# Minibinder design against ubiquitin-like small modifier protein 1

A tyrosine on a beta strand marks the binding site on the target, ubiquitin-like small modifier protein 1 from Halorussus. Beside it lies a hydrophobic patch bordered by arginines and a lysine. The binder has 63 residues and three helices.

Target sequence: MSARNNSDDPISVELKFYATFREEVGQKSLTRELPAQSTLAEAIADVAEEYPSLEGRLLGDDGEIRDSVRALKNGRESAEADTVLEDGDDVSFVNPIHGGSDSSVPVSERPRFTAECRPTRPRR

Starting binder: PYLEYQALMIILVESRKDENLSEDQFRRRIEEIYANFSKSVFKPLGVTVDEFYQDTLRFAKQQ

A model of the two together, with the target as the first chain:
Amino acid sequence: MSARNNSDDPISVELKFYATFREEVGQKSLTRELPAQSTLAEAIADVAEEYPSLEGRLLGDDGEIRDSVRALKNGRESAEADTVLEDGDDVSFVNPIHGGSDSSVPVSERPRFTAECRPTRPRR
Amino acid sequence: PYLEYQALMIILVESRKDENLSEDQFRRRIEEIYANFSKSVFKPLGVTVDEFYQDTLRFAKQQ
Repeated sequence: MSARNNSDDPISVELKFYATFREEVGQKSLTRELPAQSTLAEAIADVAEEYPSLEGRLLGDDGEIRDSVRALKNGRESAEADTVLEDGDDVSFVNPIHGGSDSSVPVSERPRFTAECRPTRPRR
Repeated sequence: PYLEYQALMIILVESRKDENLSEDQFRRRIEEIYANFSKSVFKPLGVTVDEFYQDTLRFAKQQ
């Protein structure tokens, strides 16, 4: 058995809230301490326990970031539910107001192709 | 890419208010964001940094 301890120190991450999320949380940001190797989804679940107004707002039923939500890590890249967070990371959550309304646009824009052949299901 | 574009404008506008950024500081912040998201957002949309800046100013006035 390794004498080296396998538990990592807790990480500290900052969760930043914009647009409607800021009003729902009542704060611009929160700092959370999480176990090492925590994912973004785990950070979201942690904060939702203390801020019930966020329940279901960031993660969908499939456990992924909702399509209407953008999570941006460190101001440089999009983050996903399974993104592993590191000590000192920040993640900004935005619900773009234009796309965040329940404006279901019935845009049935089908590309006009020949009716004969479509790829049935290429694996990618 | 369009939702990310909107998200970035929101962050910039709210951050400007939160930090009381001067016009020059705000422009520089926009240039940093543009560079960070150029490949993923701005190039696919065909938007220049100047266009993004002007859109962000217009968005701020609608708030």

All structures and effects on binding here are computed, not measured, and each verdict reflects how a structure prediction model rates the interface. Each design is made from and compared with the reference, meaning the best binder so far.

Design 1. Glu4His, Gln6Met and Ile10Leu alter the binder's first helix, where Glu4 forms a salt bridge with target Arg70, Gln6 rests on target Pro96, and Ile10 covers target Val94 and Pro96. The design is predicted to bind more weakly than the starting binder, which remains the reference. Met6 and Leu10 keep the same partners, while His4 trades the salt bridge for a hydrogen bond. Losing the charge pair is a plausible cause, though the three effects cannot be separated.

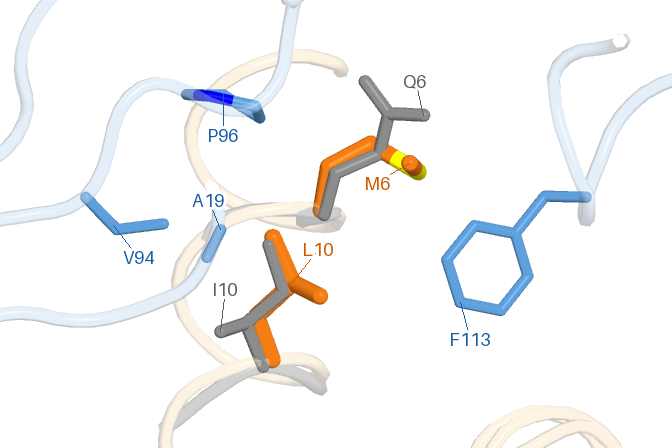
Ile10Leu and Gln6Met near target Val94 and Pro96, with old side chains in gray, new ones in orange and target residues in blue. The close-ups each come from a single predicted structure, whose polar contacts are dashed; the discussion ignores those that don't recur across predictions.

Design 2. Ile11Trp, Glu14Asp and Ser15Val lie further along that helix. Ile11 sits among target Tyr18, Leu72 and Val94, and Ser15 grazes Tyr18. Glu14 touches Tyr18, hydrogen-bonds to the backbone of target Ala19 and pairs with target Arg22. The set is predicted to be harmful and is dropped. Trp11 adds contacts with target Gly75 and Ser92, but the shorter Asp14 retains only Tyr18. The bulky indole may unseat the helix, or the reduced reach at position 14 may contribute.

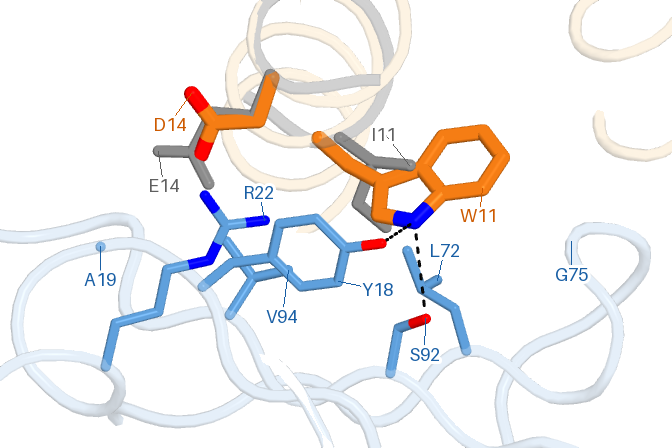
Ile11Trp and Glu14Asp with target Tyr18, Ala19, Arg22, Leu72, Ser92 and Val94.

Design 3. Phe37Trp enlarges a ring on the binder's second helix that lies against target Leu72, Gly75, Arg76 and Glu77. This design is predicted to bind more tightly and becomes the reference. Trp37 keeps those neighbors and hydrogen-bonds to the Gly75 backbone, while a shift in pose brings binder Leu3 onto target Ile97. The indole probably suits this spot because it combines aromatic packing with an NH donor, which phenylalanine lacks.

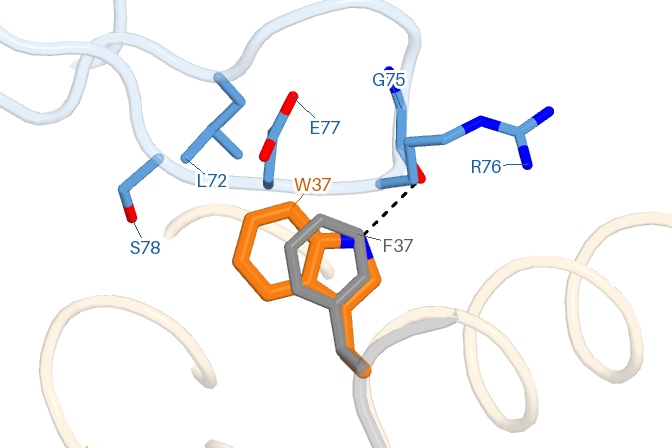
Phe37Trp with target Leu72, Gly75, Arg76 and Glu77.

Design 4. Ile30Val trims a second-helix residue that has no lasting contact with the target. The replacement is predicted to be neutral and is not carried forward. Val30 also stays off the interface, and the binder presumably tolerates the loss of a methyl group here.

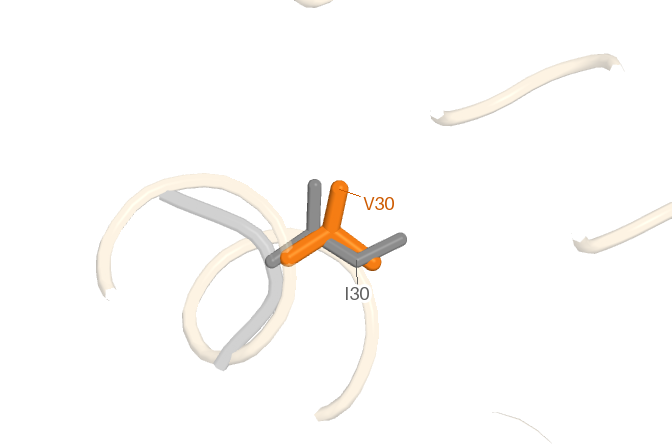
Ile30Val, with no target residue near enough to draw.

Design 5. Phe59Asn puts a small polar side chain in the third helix, in place of a ring that does not steadily touch the target. It is predicted to be strongly deleterious, so Phe59 stays. Asn59 finds no target partner either, and contacts do not explain the result. The ring may help hold the binder's own helices together.

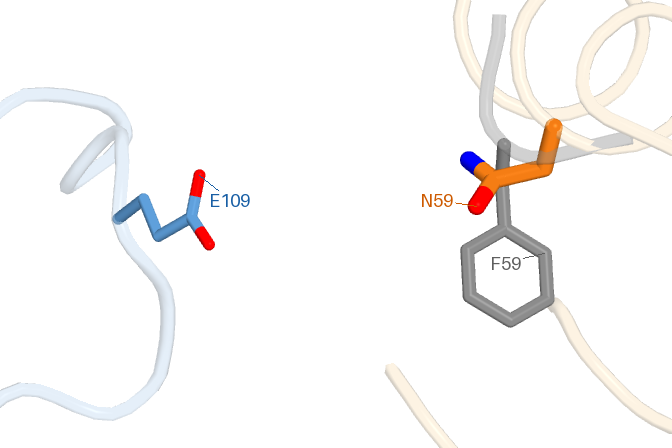
Phe59Asn with target Glu109.

Design 6. Ser15Asp adds a negative charge to the first helix, where serine only brushes target Tyr18. The replacement is predicted to be beneficial and joins Trp37 in the reference. Asp15 presses against Tyr18, hydrogen-bonds to it and forms a salt bridge with target Lys28. A carboxylate seems well matched to a spot offering both a tyrosine hydroxyl and a nearby positive charge.

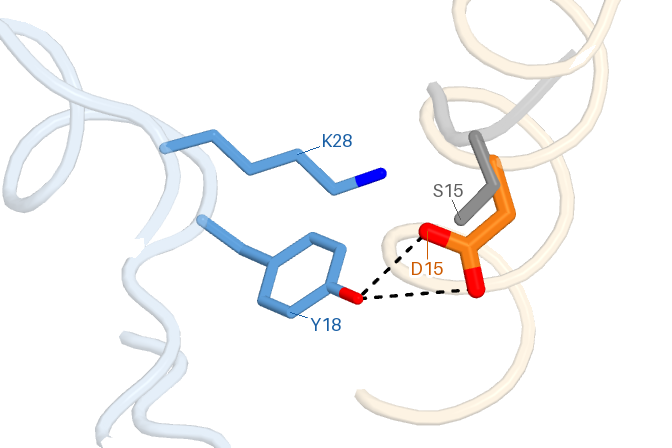
Ser15Asp with target Tyr18 and Lys28.

Design 7. Glu14Arg and Asp15Met remove the acids facing target Tyr18, Ala19, Arg22 and Lys28, and Arg58Asn changes a third-helix residue off the interface. The design is predicted to bind far more weakly and is discarded. Arg14 still touches Tyr18 but brings a positive charge close to Arg22. Met15 has no stable partner, and Asn58 just reaches target Arg110. Repulsion together with lost polar bonds is the likely explanation.

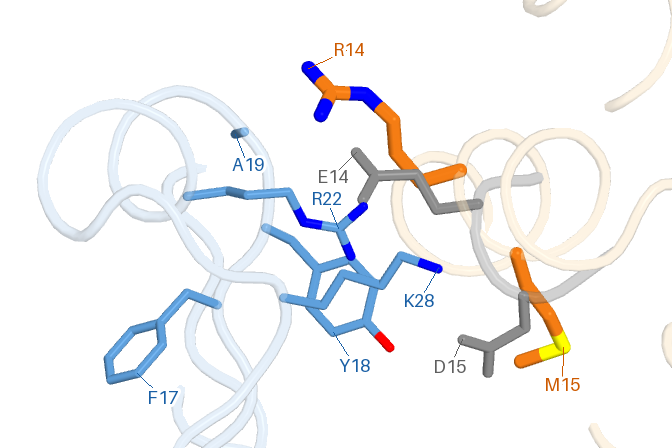
Glu14Arg and Asp15Met with target Tyr18, Ala19, Arg22 and Lys28.

Design 8. Ala7Met, Trp37Gly and Asp55Trp affect one helix each. Ala7 fits against target Arg70 and Val94, Trp37 covers the patch around target Gly75, and Asp55 skims target Arg112. Together they are predicted to be very harmful, and the reference stands. Met7 extends to target Asn95 and Pro96, but Gly37 and Trp55 have no regular partners, and binder Leu3, Leu8 and Ile10 each lose some packing. Removing the indole is the most obvious suspect, although crowding by Met7 could also matter.

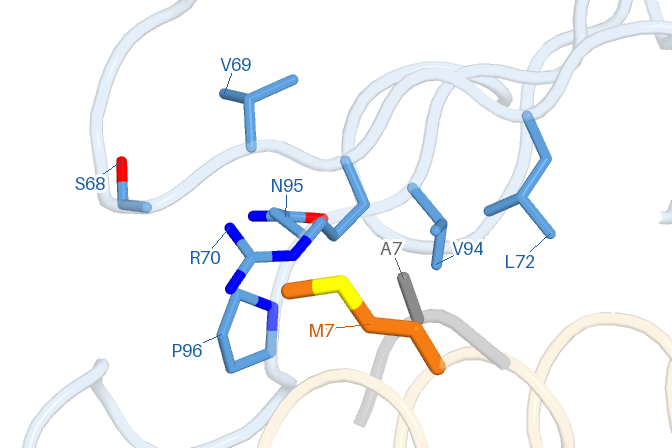
Ala7Met with target Arg70, Val94, Asn95 and Pro96.

Design 9. Tyr2Gln, Ala7Ser and Asp55Asn come together. Tyr2, at the start of the first helix, leans on target Val107, Ala7 meets target Arg70 and Val94, and Asp55 lightly touches target Arg112. The design is predicted to bind more tightly, and all three replacements enter the reference. Gln2 grazes target Val107 and Glu116, Ser7 keeps only Val94, and Asn55 brushes Val107. Binder Leu3 regains target Ile97, a contact lost in design 6. The helix may sit better, but the contacts give no clear explanation and no single replacement can take the credit.

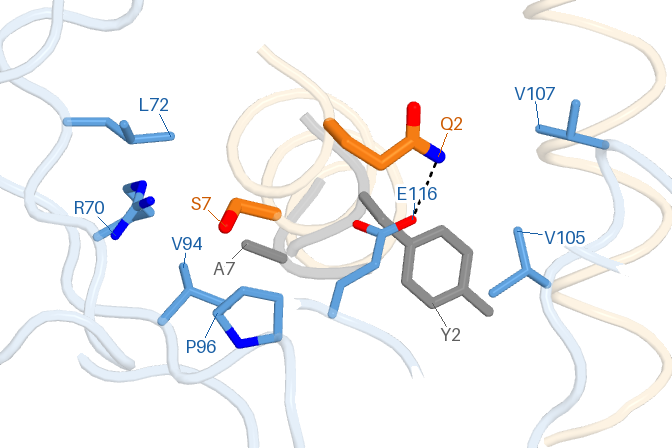
Ala7Ser and Tyr2Gln with target Arg70, Val94, Val107 and Glu116.

Design 10. Asn36Lys changes a second-helix residue that hydrogen-bonds to the backbone of target Gly75 and lies against target Arg76. The result is predicted to bind much more weakly, so Asn36 is retained. Lys36 still touches Arg76 but loses the hydrogen bond, and the two adjacent positive charges probably add to the cost.

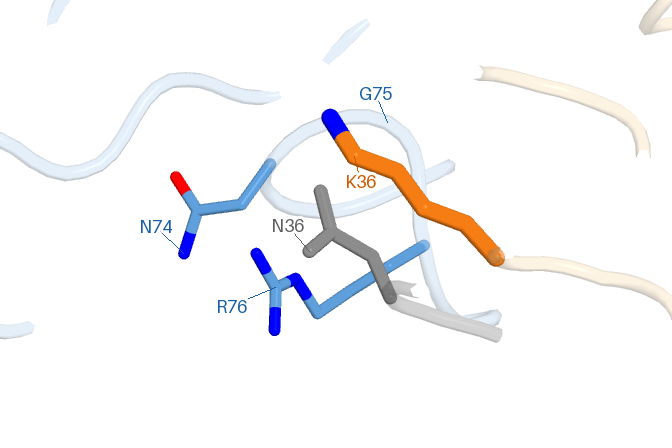
Asn36Lys with target Asn74, Gly75 and Arg76.

Design 11. Leu8Pro falls within the first helix, where the reference's leucine rests on target Leu72. It is predicted to be highly deleterious and is not kept. Pro8 loses that contact, and binder Leu3 comes away from target Arg70, Pro96 and Ile97. Proline has no backbone NH for helical hydrogen bonding, so a distorted helix could explain losses this far from the replacement.

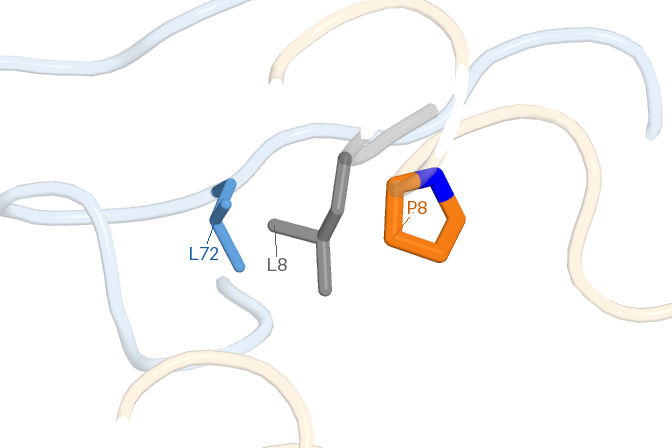
Leu8Pro with target Leu72.

Design 12. Glu4Lys reverses the charge of the binder residue paired with target Arg70. The replacement is predicted to be very harmful, and Glu4 remains. Lys4 hydrogen-bonds to target Ser78 instead, while binder Ser7 moves onto Arg70 and binder Leu8 leaves target Leu72. Along with design 1, this suggests that Arg70 favors an acidic partner and that a hydrogen bond alone is a poor substitute.

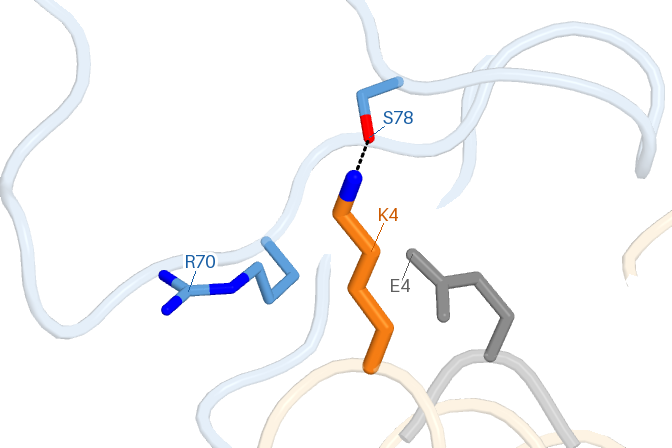
Glu4Lys with target Arg70 and Ser78.

Design 13. Gln2Leu, Glu14Asp and Arg58Ile are combined. Gln2 has glancing contact with target Val107 and Glu116, Glu14 engages target Tyr18, Ala19 and Arg22, and Arg58 has no regular target partner. The design is predicted to bind more weakly and is set aside. Leu2 settles on Val107, and Ile58 stays off the interface. Asp14 keeps Tyr18 and the Arg22 salt bridge but again misses Ala19. Aspartate may be too short here, though it is never tested alone.

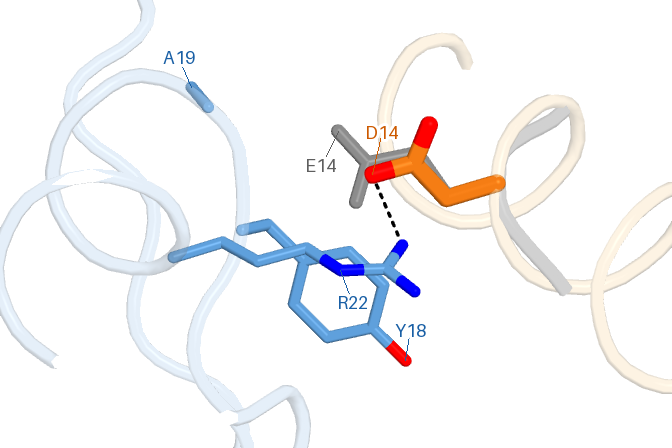
Glu14Asp with target Tyr18, Ala19 and Arg22.

Design 14. Tyr5Ile replaces a first-helix ring that only skims target Val107. It is predicted to be deleterious, leaving the reference unchanged. Ile5 makes no lasting target contact, and binder Ser7 picks up target Arg70. These small differences hardly explain the outcome, so the tyrosine may instead support the binder's fold.

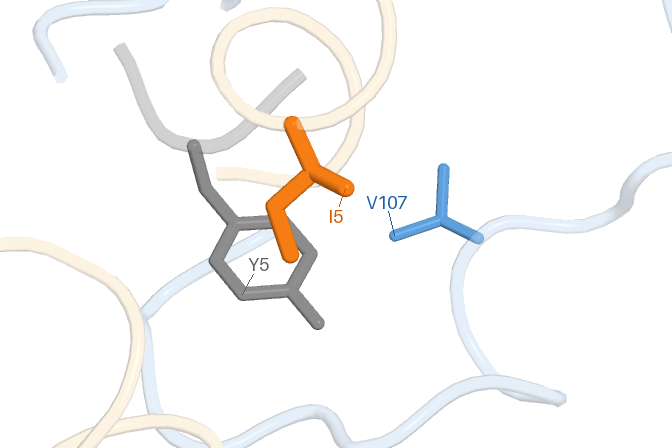
Tyr5Ile with target Val107.

Design 15. Ile10Val shortens the binder side chain lying over target Val94 and Pro96. The replacement is predicted to be harmless, but it offers no gain and is not adopted. Val10 holds Val94 alone, while binder Gln6 takes up contact with Pro96, which may compensate for the smaller side chain.

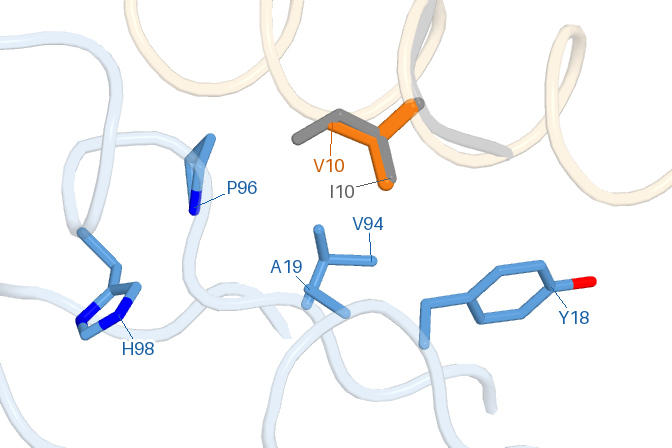
Ile10Val with target Val94 and Pro96.

Design 16. Glu14Tyr puts a ring in place of the acid that touches target Tyr18 and bonds to target Ala19 and Arg22. It is predicted to be neutral, and the reference keeps Glu14. Tyr14 gives up the hydrogen bond and salt bridge but lies against the same residues. Packing apparently can stand in for the polar bonds, so a negative charge seems optional here.

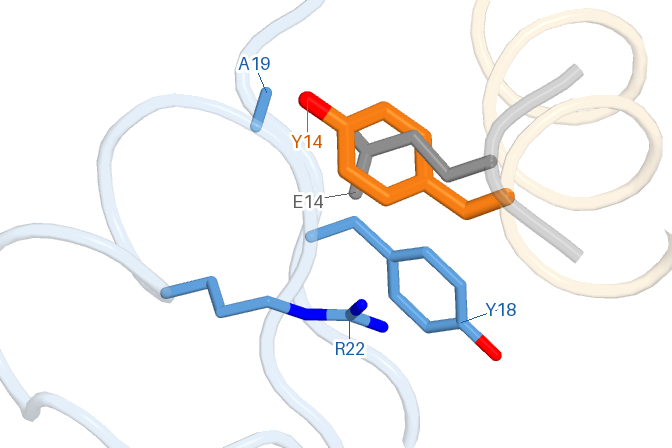
Glu14Tyr with target Tyr18, Ala19 and Arg22.

Design 17. Gln2His and Met9Lys alter the first helix, and Gln63Glu the binder's last residue. Only Gln2 has even a light contact, with target Val107 and Glu116. The design is predicted to bind more weakly and is not carried forward. None of the new side chains steadily meets the target, so contacts leave the cause open. A charge at position 9 might disturb packing within the binder.

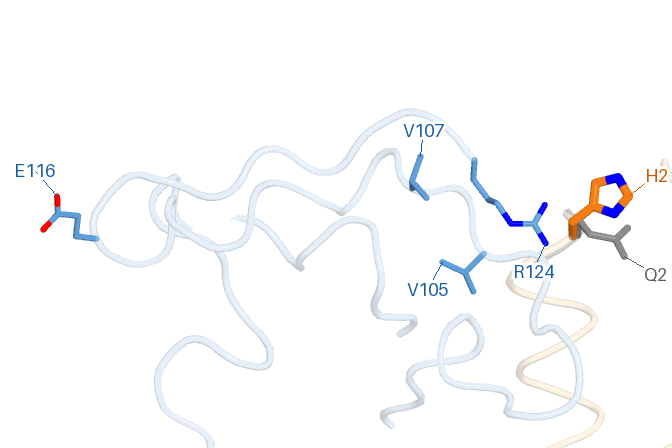
Gln2His with target Val105, Val107, Glu116 and Arg124.

The best binder overall is design 9, which carries Tyr2Gln, Ala7Ser, Ser15Asp, Phe37Trp and Asp55Asn. It is predicted to bind far more tightly than the starting binder, and its interface is modelled with confidence.

Final binder: PQLEYQSLMIILVEDRKDENLSEDQFRRRIEEIYANWSKSVFKPLGVTVDEFYQNTLRFAKQQ

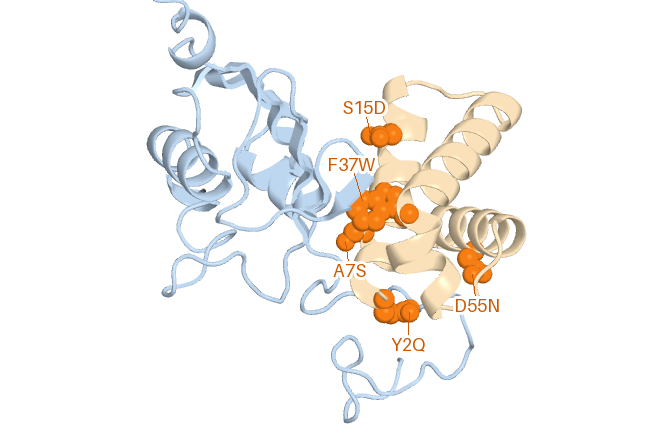
The final complex, with the target in pale blue, the binder in pale orange and side chains that differ from the start as orange spheres.

The predictions favor a helix that lays aliphatic side chains (binder Leu3, Leu8, Ile10 and Ile11) across target Leu72, Val94, Pro96 and Ile97, with valine tolerated at position 10. Around this core they favor acids: binder Glu4 for target Arg70, and binder Asp15 for target Tyr18. In the final model, target Lys28 pairs with binder Asp18 rather than Asp15, and Asp18 also meets target Arg22. Binder position 14 accepts glutamate or tyrosine, both long enough to reach target Ala19. On the second helix, Asn36 and Trp37 are preferred, each combining packing with a hydrogen bond to the backbone of target Gly75.

The predictions disfavor positive charges facing the target's arginines, proline within the first helix, and removal of binder Tyr5 or Phe59, even though these rings have little or no target contact. Larger side chains at binder positions 7 and 11 and aspartate at 14 also look unfavorable, though that evidence comes only from combined replacements.